# Tuning a nanobody against an acyl-CoA thioesterase

The target, an acyl-CoA thioesterase from Chloroflexota: MAKKDFRFHFRLRVRWPECDAQGIAFNGVYLTWAEVAYSEYCRHLGFRLYKAAELNAFDTVTVKITIEYKAPAFVDEMMEIFVRNVQMGNSSLTLEFELYRQDQEELIASIQGIYATYDNQLRKTYPVPNEVRKLFTHFERTGEVLVFPELAGIEWDKIAS

The starting nanobody: EVQLQESGGGLVQAGGSLRLSCAASGSISDMLRMGWYRQAPGKQREVVAVIRVFGITIYVDSVKGRFTISRDNAKNTVYLQMNSLKPEDTAVYYCNVLFKSNIGEGEWGKGTLVTVSS

The predicted pose of the binder on its target:
Amino acid sequence: MAKKDFRFHFRLRVRWPECDAQGIAFNGVYLTWAEVAYSEYCRHLGFRLYKAAELNAFDTVTVKITIEYKAPAFVDEMMEIFVRNVQMGNSSLTLEFELYRQDQEELIASIQGIYATYDNQLRKTYPVPNEVRKLFTHFERTGEVLVFPELAGIEWDKIAS
Amino acid sequence: EVQLQESGGGLVQAGGSLRLSCAASGSISDMLRMGWYRQAPGKQREVVAVIRVFGITIYVDSVKGRFTISRDNAKNTVYLQMNSLKPEDTAVYYCNVLFKSNIGEGEWGKGTLVTVSS
Repeated sequence: MAKKDFRFHFRLRVRWPECDAQGIAFNGVYLTWAEVAYSEYCRHLGFRLYKAAELNAFDTVTVKITIEYKAPAFVDEMMEIFVRNVQMGNSSLTLEFELYRQDQEELIASIQGIYATYDNQLRKTYPVPNEVRKLFTHFERTGEVLVFPELAGIEWDKIAS
Repeated sequence: EVQLQESGGGLVQAGGSLRLSCAASGSISDMLRMGWYRQAPGKQREVVAVIRVFGITIYVDSVKGRFTISRDNAKNTVYLQMNSLKPEDTAVYYCNVLFKSNIGEGEWGKGTLVTVSS
């Protein structure tokens, strides 16, 4: 099953404000869920996405999001969101997200995100650093999370918000 | 606790070269990222060049090919080699360095004046 193709997932509950009058998650909320999932995937890889941007260690801009809606998500349901990196370009990466009801095999939605590595001060894309490329690709190949000395000892929760 | 001191500024004729240095002193930890910025009279401070955490260097278009940012980890020093200088490069140049022990906005130097004459 598609779940077996992924090494990482996390859970989130569909909240009442995210739903329409029928108790079904609004289609636009899936963009928010993809952003949360990207952040949680990076957290699993040992860094905080938005804080890494403040450091000029890793920052991306969204280039494209594609969402395929397969079944409704209902208010108060627990979702499992599976995340993997499927492609690394020179200055980009592609993530796939698959959403399931907790402990079920029914695919609720499939999302693909394309992100470019981008420096906001210089307003330019930049090549994905070799360390970052290895972090993502090694995890997808082996399940092991690499540790880089450049990031060792950083208290991510103390970085200015 | 950490202080940055720029040096190497001065007056130079157009087409000339200067090398700026930014030396860190005090309670120094690893330098995570560093950059050079400049402010011309009456203008906003602008980014010139940065070394990102993993060593990727990026330059503003107006200096690309002419300026080179580098670092010497043993000396805790950041450099900006400025070649083929133009009058438009006249500004006070500042360095900014983010240290591992003091994650935040980074530390700013006091600036060094570069004047490029016609």

The site spans target residues 55–58, 119–132 and 148–160, numbered sequentially along the chain, as is the nanobody. All structures and binding changes here are computed predictions, not observations.

Swaps are always in the binder. Each mutant is built on, and compared with, the baseline: the best design so far.

## Around target Asn56 and Tyr126

Should arginine 33 to phenylalanine, arginine 52 to lysine and isoleucine 103 to tyrosine be avoided together? Both arginines hydrogen-bond to target Asn56, Arg52 also salt-bridges target Asp119, and Ile103 touches target Leu55.

Result: Yes, predicted binding drops. Lys52 keeps the salt bridge, but Phe33 cannot hydrogen-bond and Tyr103 leaves Leu55. Either loss could contribute.

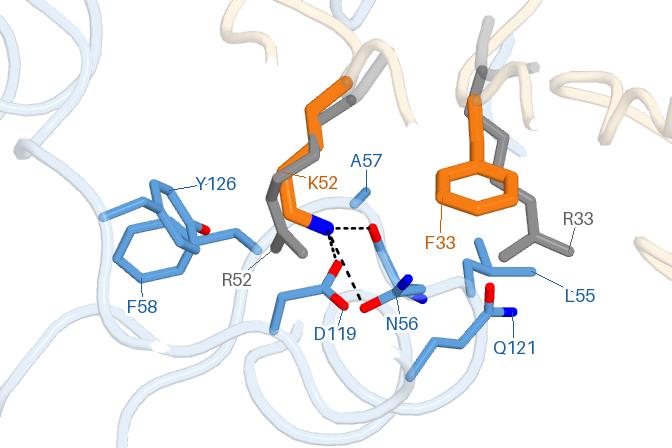
Arginine 52 to lysine and arginine 33 to phenylalanine near target Asn56 and Asp119, with old side chains gray, new ones orange and target residues blue. In every panel, a dashed line is a polar contact in that particular model; some don't hold up in repeat predictions, and the text doesn't count them.

Do arginine 33 to asparagine, isoleucine 58 to leucine and lysine 100 to arginine improve binding? Arg33 bonds to target Asn56, Ile58 rests on target Asp119, Leu122, Lys124 and Tyr126, and Lys100 bonds to the target backbone at Pro149 and Ala152.

Result: No, predicted binding stays about the same. Asn33 finds the backbone of target Leu55, Leu58 loses only Lys124, and Arg100 keeps Ala152. Similar chemistry seems to do a similar job.

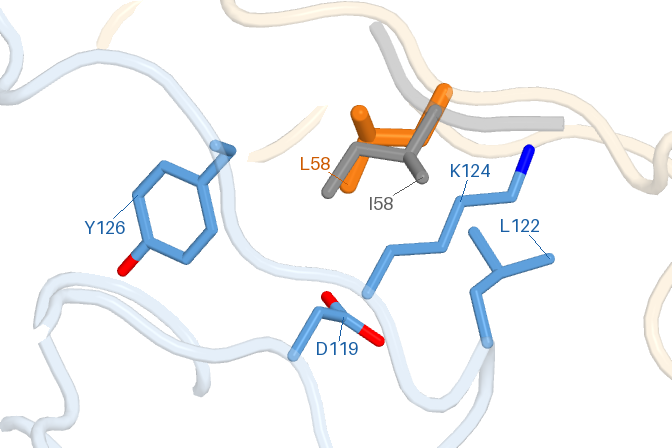
Isoleucine 58 to leucine beside target Leu122, Lys124 and Tyr126.

What follows from arginine 52 to isoleucine, valine 53 to leucine and isoleucine 58 to valine? Arg52 bonds to target Asn56, Asp119 and Tyr126, Val53 touches target Ala57, and Ile58 lies against the target's Leu122 patch.

Result: Probably no change in engagement. Ile52 gives up the polar bonds, while Leu53 adds a backbone hydrogen bond with Ala57 and reaches target Phe58 and Glu150, perhaps compensating.

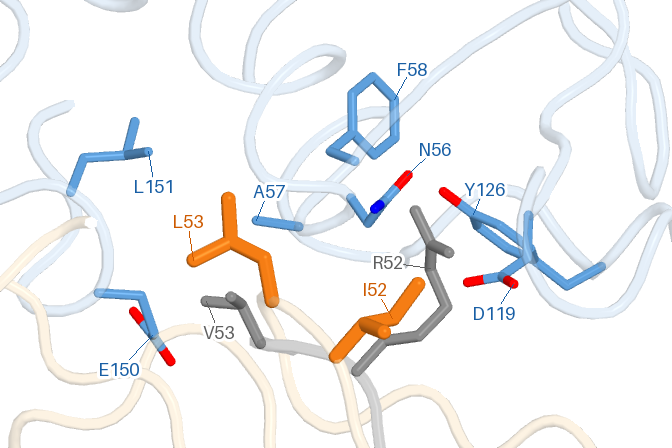
Arginine 52 to isoleucine and valine 53 to leucine near target Ala57, Tyr126 and Glu150.

How would you classify arginine 52 to leucine, valine 53 to isoleucine and isoleucine 58 to valine? The same contacts with target Asp119, Ala57 and Leu122 are in play.

Result: Neutral for predicted affinity. The salt bridge goes again, and Ile53 gains the Ala57 backbone bond and contact with target Phe58. Val58 still covers target Leu122, Lys124 and Tyr126, so a smaller side chain appears adequate.

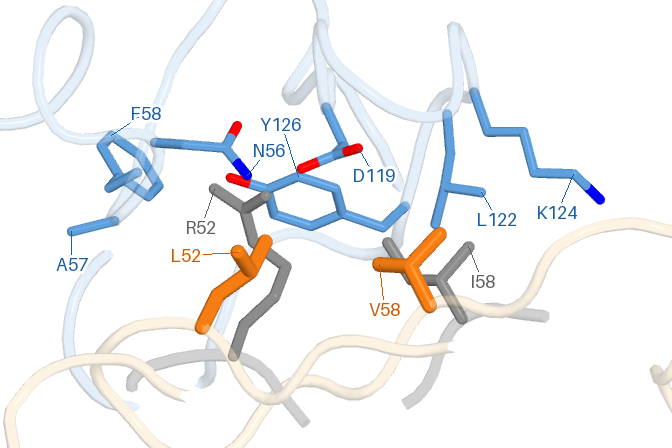
Arginine 52 to leucine and isoleucine 58 to valine near target Asp119, Leu122 and Tyr126.

How do arginine 52 to leucine, isoleucine 58 to valine and isoleucine 103 to proline look? The first two positions share target Asp119 and Tyr126, while Ile103 leans on target Leu55.

Result: Poor; modelled binding deteriorates. Leu52 touches only Tyr126, and Pro103 has no lasting contact. Unlike the previous mutant, this one keeps Val53 and changes 103, and either difference may matter.

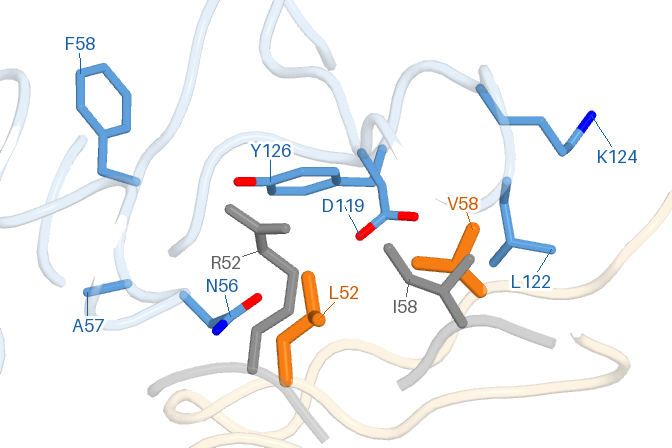
Arginine 52 to leucine and isoleucine 58 to valine beside target Asn56, Lys124 and Tyr126.

## CDR2 and the target surface from Ala57 to Leu151

Up, down or flat for arginine 52 to phenylalanine, phenylalanine 54 to threonine and lysine 100 to phenylalanine? Arg52 pairs with target Asp119 and Lys100 with target backbone. Phe54 nestles among target Ala57, Pro129, Glu131, Val132, Glu150 and Leu151.

Result: Sharply down in the prediction, with no reliable pose. Removing two charged groups and a well-packed ring together may be too much.

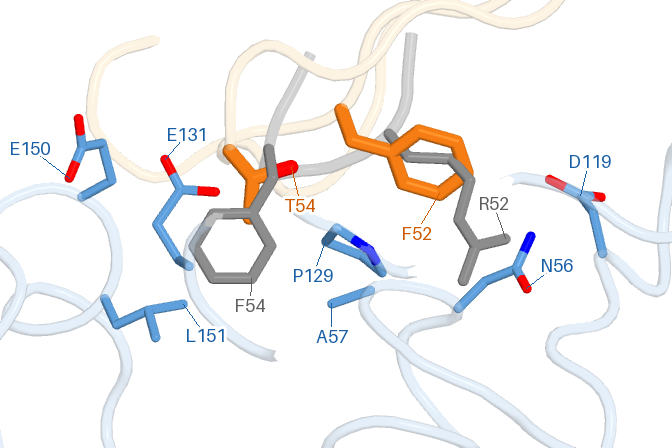
Phenylalanine 54 to threonine and arginine 52 to phenylalanine near target Pro129, Leu151 and Asp119.

Is it best to avoid arginine 33 to histidine, arginine 52 to tyrosine and isoleucine 103 to glutamate? The arginines hold target Asn56, and Ile103 covers target Leu55.

Result: Yes, predicted binding falls steeply, and the binder's placement is uncertain. Rings may fit poorly where flexible arginines sat, and glutamate is an unlikely partner for leucine.

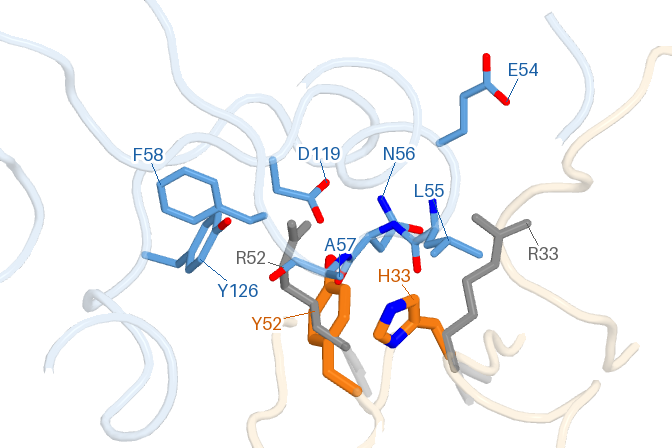
Arginine 52 to tyrosine and arginine 33 to histidine, overlaid on the baseline pose near target Asn56 and Asp119.

Do valine 53 to leucine, leucine 98 to lysine and isoleucine 103 to proline make a better binder? Val53 touches target Ala57, and the other two touch target Leu55.

Result: Yes, predicted binding goes up, and this mutant becomes the baseline. Leu53 extends to target Glu150, Lys98 hydrogen-bonds to target Asn56 as Arg33 loses that bond, and Pro103 sits on Leu55. Proline also appeared in a weaker mutant, so context probably matters.

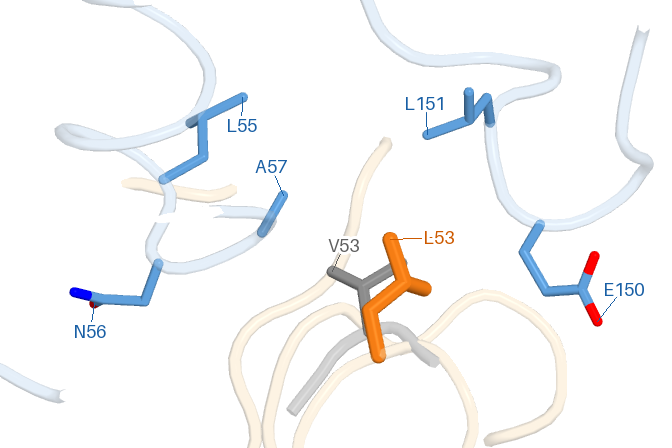
Valine 53 to leucine among target Ala57, Glu150 and Leu151.

What do you expect from phenylalanine 54 to glutamate, isoleucine 58 to leucine and lysine 100 to phenylalanine? Phe54 fills the pocket between target Pro129 and Leu151, Ile58 touches target Leu122, and Lys100 bonds to the target backbone at Glu150 and Ala152.

Result: Probably weaker engagement. Glu54 finds backbone hydrogen bonds but abandons target Val132 and Leu151 and approaches the like-charged target Glu131. Phe100 only grazes the target. Both seem likelier culprits than the conservative Leu58.

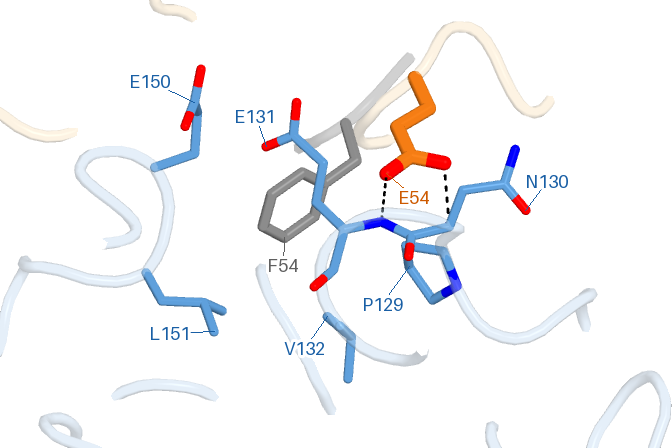
Phenylalanine 54 to glutamate near target Pro129, Asn130 and Glu131.

Are arginine 33 to glycine, phenylalanine 54 to leucine and isoleucine 58 to alanine enhancing, reducing or neutral? Arg33 now bonds to target Asp119 and Gln121, Phe54 occupies its pocket, and Ile58 meets target Leu122 and Tyr126.

Result: Strongly affinity-reducing, as modelled, without a dependable pose. All three side chains shrink, plausibly leaving too little contact.

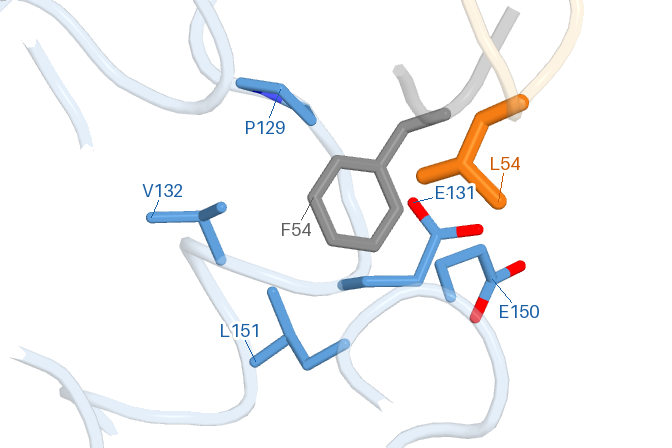
Phenylalanine 54 to leucine, overlaid on the baseline pose near target Pro129, Val132 and Leu151.

## The CDR loops, from target Asp119 to Ala160

What is the outlook for arginine 52 to lysine, isoleucine 58 to valine and glutamate 105 to glutamine? Arg52 salt-bridges target Asp59 and Asp119, Ile58 lies on the target's Leu122 patch, and Glu105 has no regular partner.

Result: Promising; predicted binding improves, giving a new baseline. Lys52 retains Asp119, Val58 retains most of its packing, and Arg33 regains its hydrogen bond to target Asn56. Gln105 has no regular partner either, though shedding a negative charge might suit this acidic site. The contacts don't clearly explain the gain.

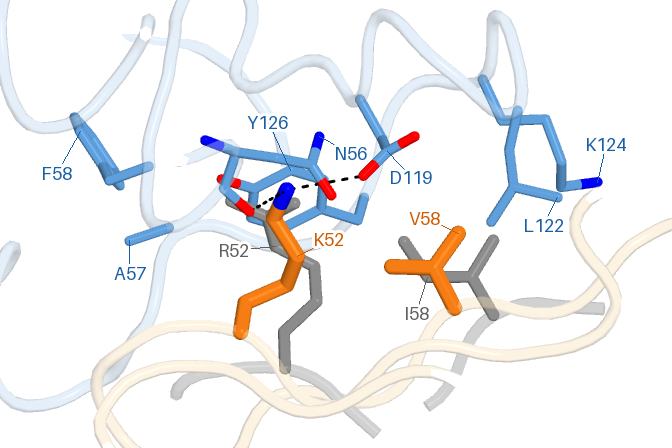
Arginine 52 to lysine and isoleucine 58 to valine near target Asp119, Leu122 and Tyr126.

Which way does binding move with lysine 52 to leucine, glycine 104 to glutamate and glycine 106 to proline? Lys52 bonds to target Asn56 and Asp119, Gly104 brushes target Leu55, Lys158 and Ala160, and Gly106 makes no consistent contact.

Result: Far down, by prediction. Leu52 keeps only target Tyr126, and Glu104 pairs with target Lys51 but nears target Glu54. Leu52 was tolerated once before, so replacing the flexible glycines may be the larger problem.

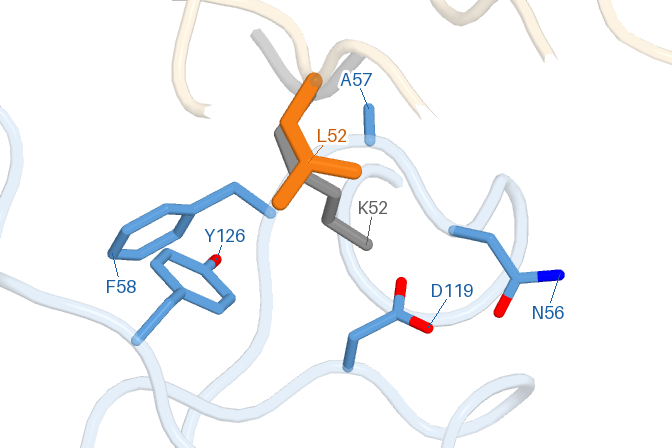
Lysine 52 to leucine near target Asn56, Asp119 and Tyr126.

Should we steer clear of lysine 52 to isoleucine, glycine 104 to tyrosine and glutamine 105 to asparagine? Lys52 holds target Asp119, Gly104 skims target Leu55, and Gln105 lacks a partner.

Result: Yes, predicted binding drops heavily. Ile52 loses the salt bridge, yet Tyr104 gains packing and a bond to target Trp156's backbone, and Asn105 bonds to target Ser161. These contacts don't account for so large a fall; loop strain is one possibility.

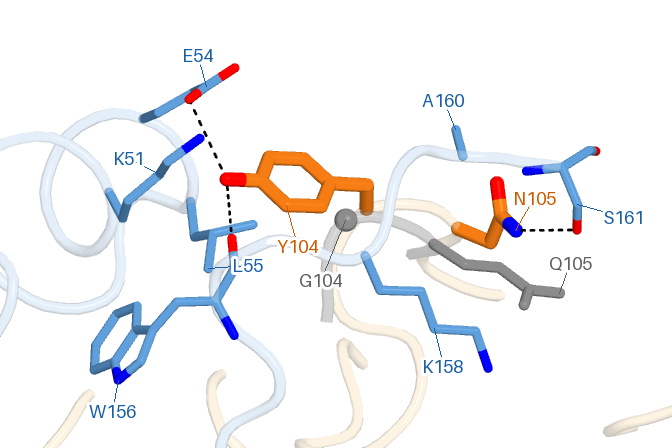
Glycine 104 to tyrosine and glutamine 105 to asparagine near target Trp156, Ala160 and Ser161.

Do leucine 53 to glycine, asparagine 102 to tyrosine and glycine 104 to proline help? Leu53 contacts target Ala57, Glu150 and Leu151, Asn102's backbone bonds to target Glu155, and Gly104 lies lightly against target Leu55.

Result: No, it is predicted to bind much worse, with no trustworthy pose. Glycine removes side-chain packing at 53, and proline may distort CDR3.

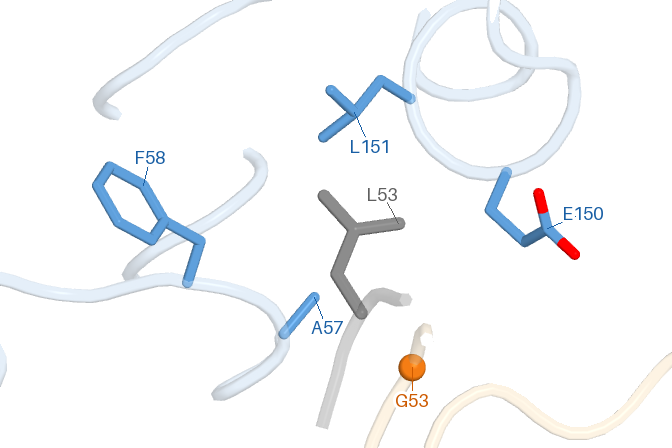
Leucine 53 to glycine near target Ala57, Glu150 and Leu151.

What happens with leucine 32 to aspartate, phenylalanine 54 to leucine and tyrosine 59 to lysine? Leu32 touches target Ile154, Phe54's pocket now includes target Phe148, and Tyr59 just brushes target Leu122 and Lys124.

Result: Probably far weaker engagement, and no convincing pose emerges. Asp32 would put charge beside a hydrophobic residue, and Leu54 may underfill the pocket.

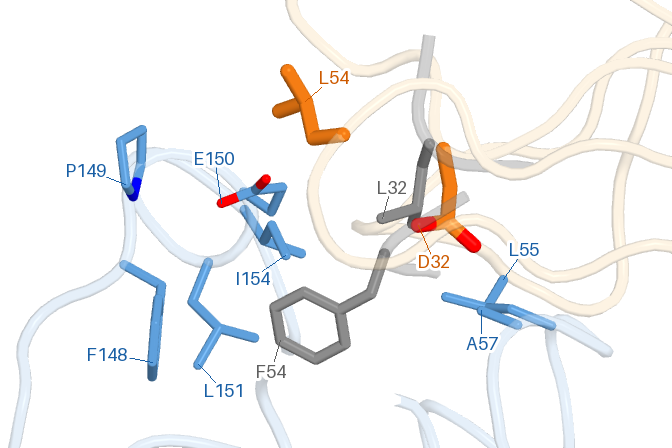
Phenylalanine 54 to leucine and leucine 32 to aspartate, overlaid on the baseline pose near target Phe148, Leu151 and Ile154.

## The whole interface

The best design carries Lys52, Leu53, Val58, Lys98, Pro103 and Gln105. It is predicted to bind far better than the start, with a confidently modelled interface.

Its sequence: EVQLQESGGGLVQAGGSLRLSCAASGSISDMLRMGWYRQAPGKQREVVAVIKLFGITVYVDSVKGRFTISRDNAKNTVYLQMNSLKPEDTAVYYCNVKFKSNPGQGEWGKGTLVTVSS

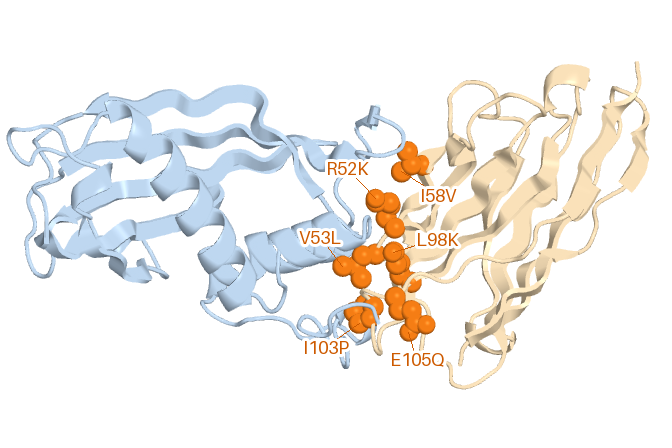
The final complex, with the target pale blue, the binder pale orange and changed side chains as orange spheres.

Swaps came in threes, so single-position lessons are inferences. The predictions favor hydrophobic packing in CDR2: phenylalanine at 54 between target Pro129 and Leu151, leucine at 53 against target Ala57 and Glu150, and a mid-sized aliphatic residue at 58 on target Leu122 and Tyr126.

Around that core, they favor flexible, positive side chains: Arg33 for target Asn56 and Gln121, Lys52 for target Asp119, and Lys100 for the target backbone around Glu150. Aliphatic residues at 52 are sometimes tolerated. Binder Lys98 and Pro103 end up covering target Leu55, while framework Tyr37 and Asp61 engage target Gln121 and Lys124.

The predictions argue against replacing Phe54 or Gly104, placing aromatic rings at 52 or 100, and stripping 33, 53 or 58 down to tiny side chains. Every mutant with one of those changes fares worse.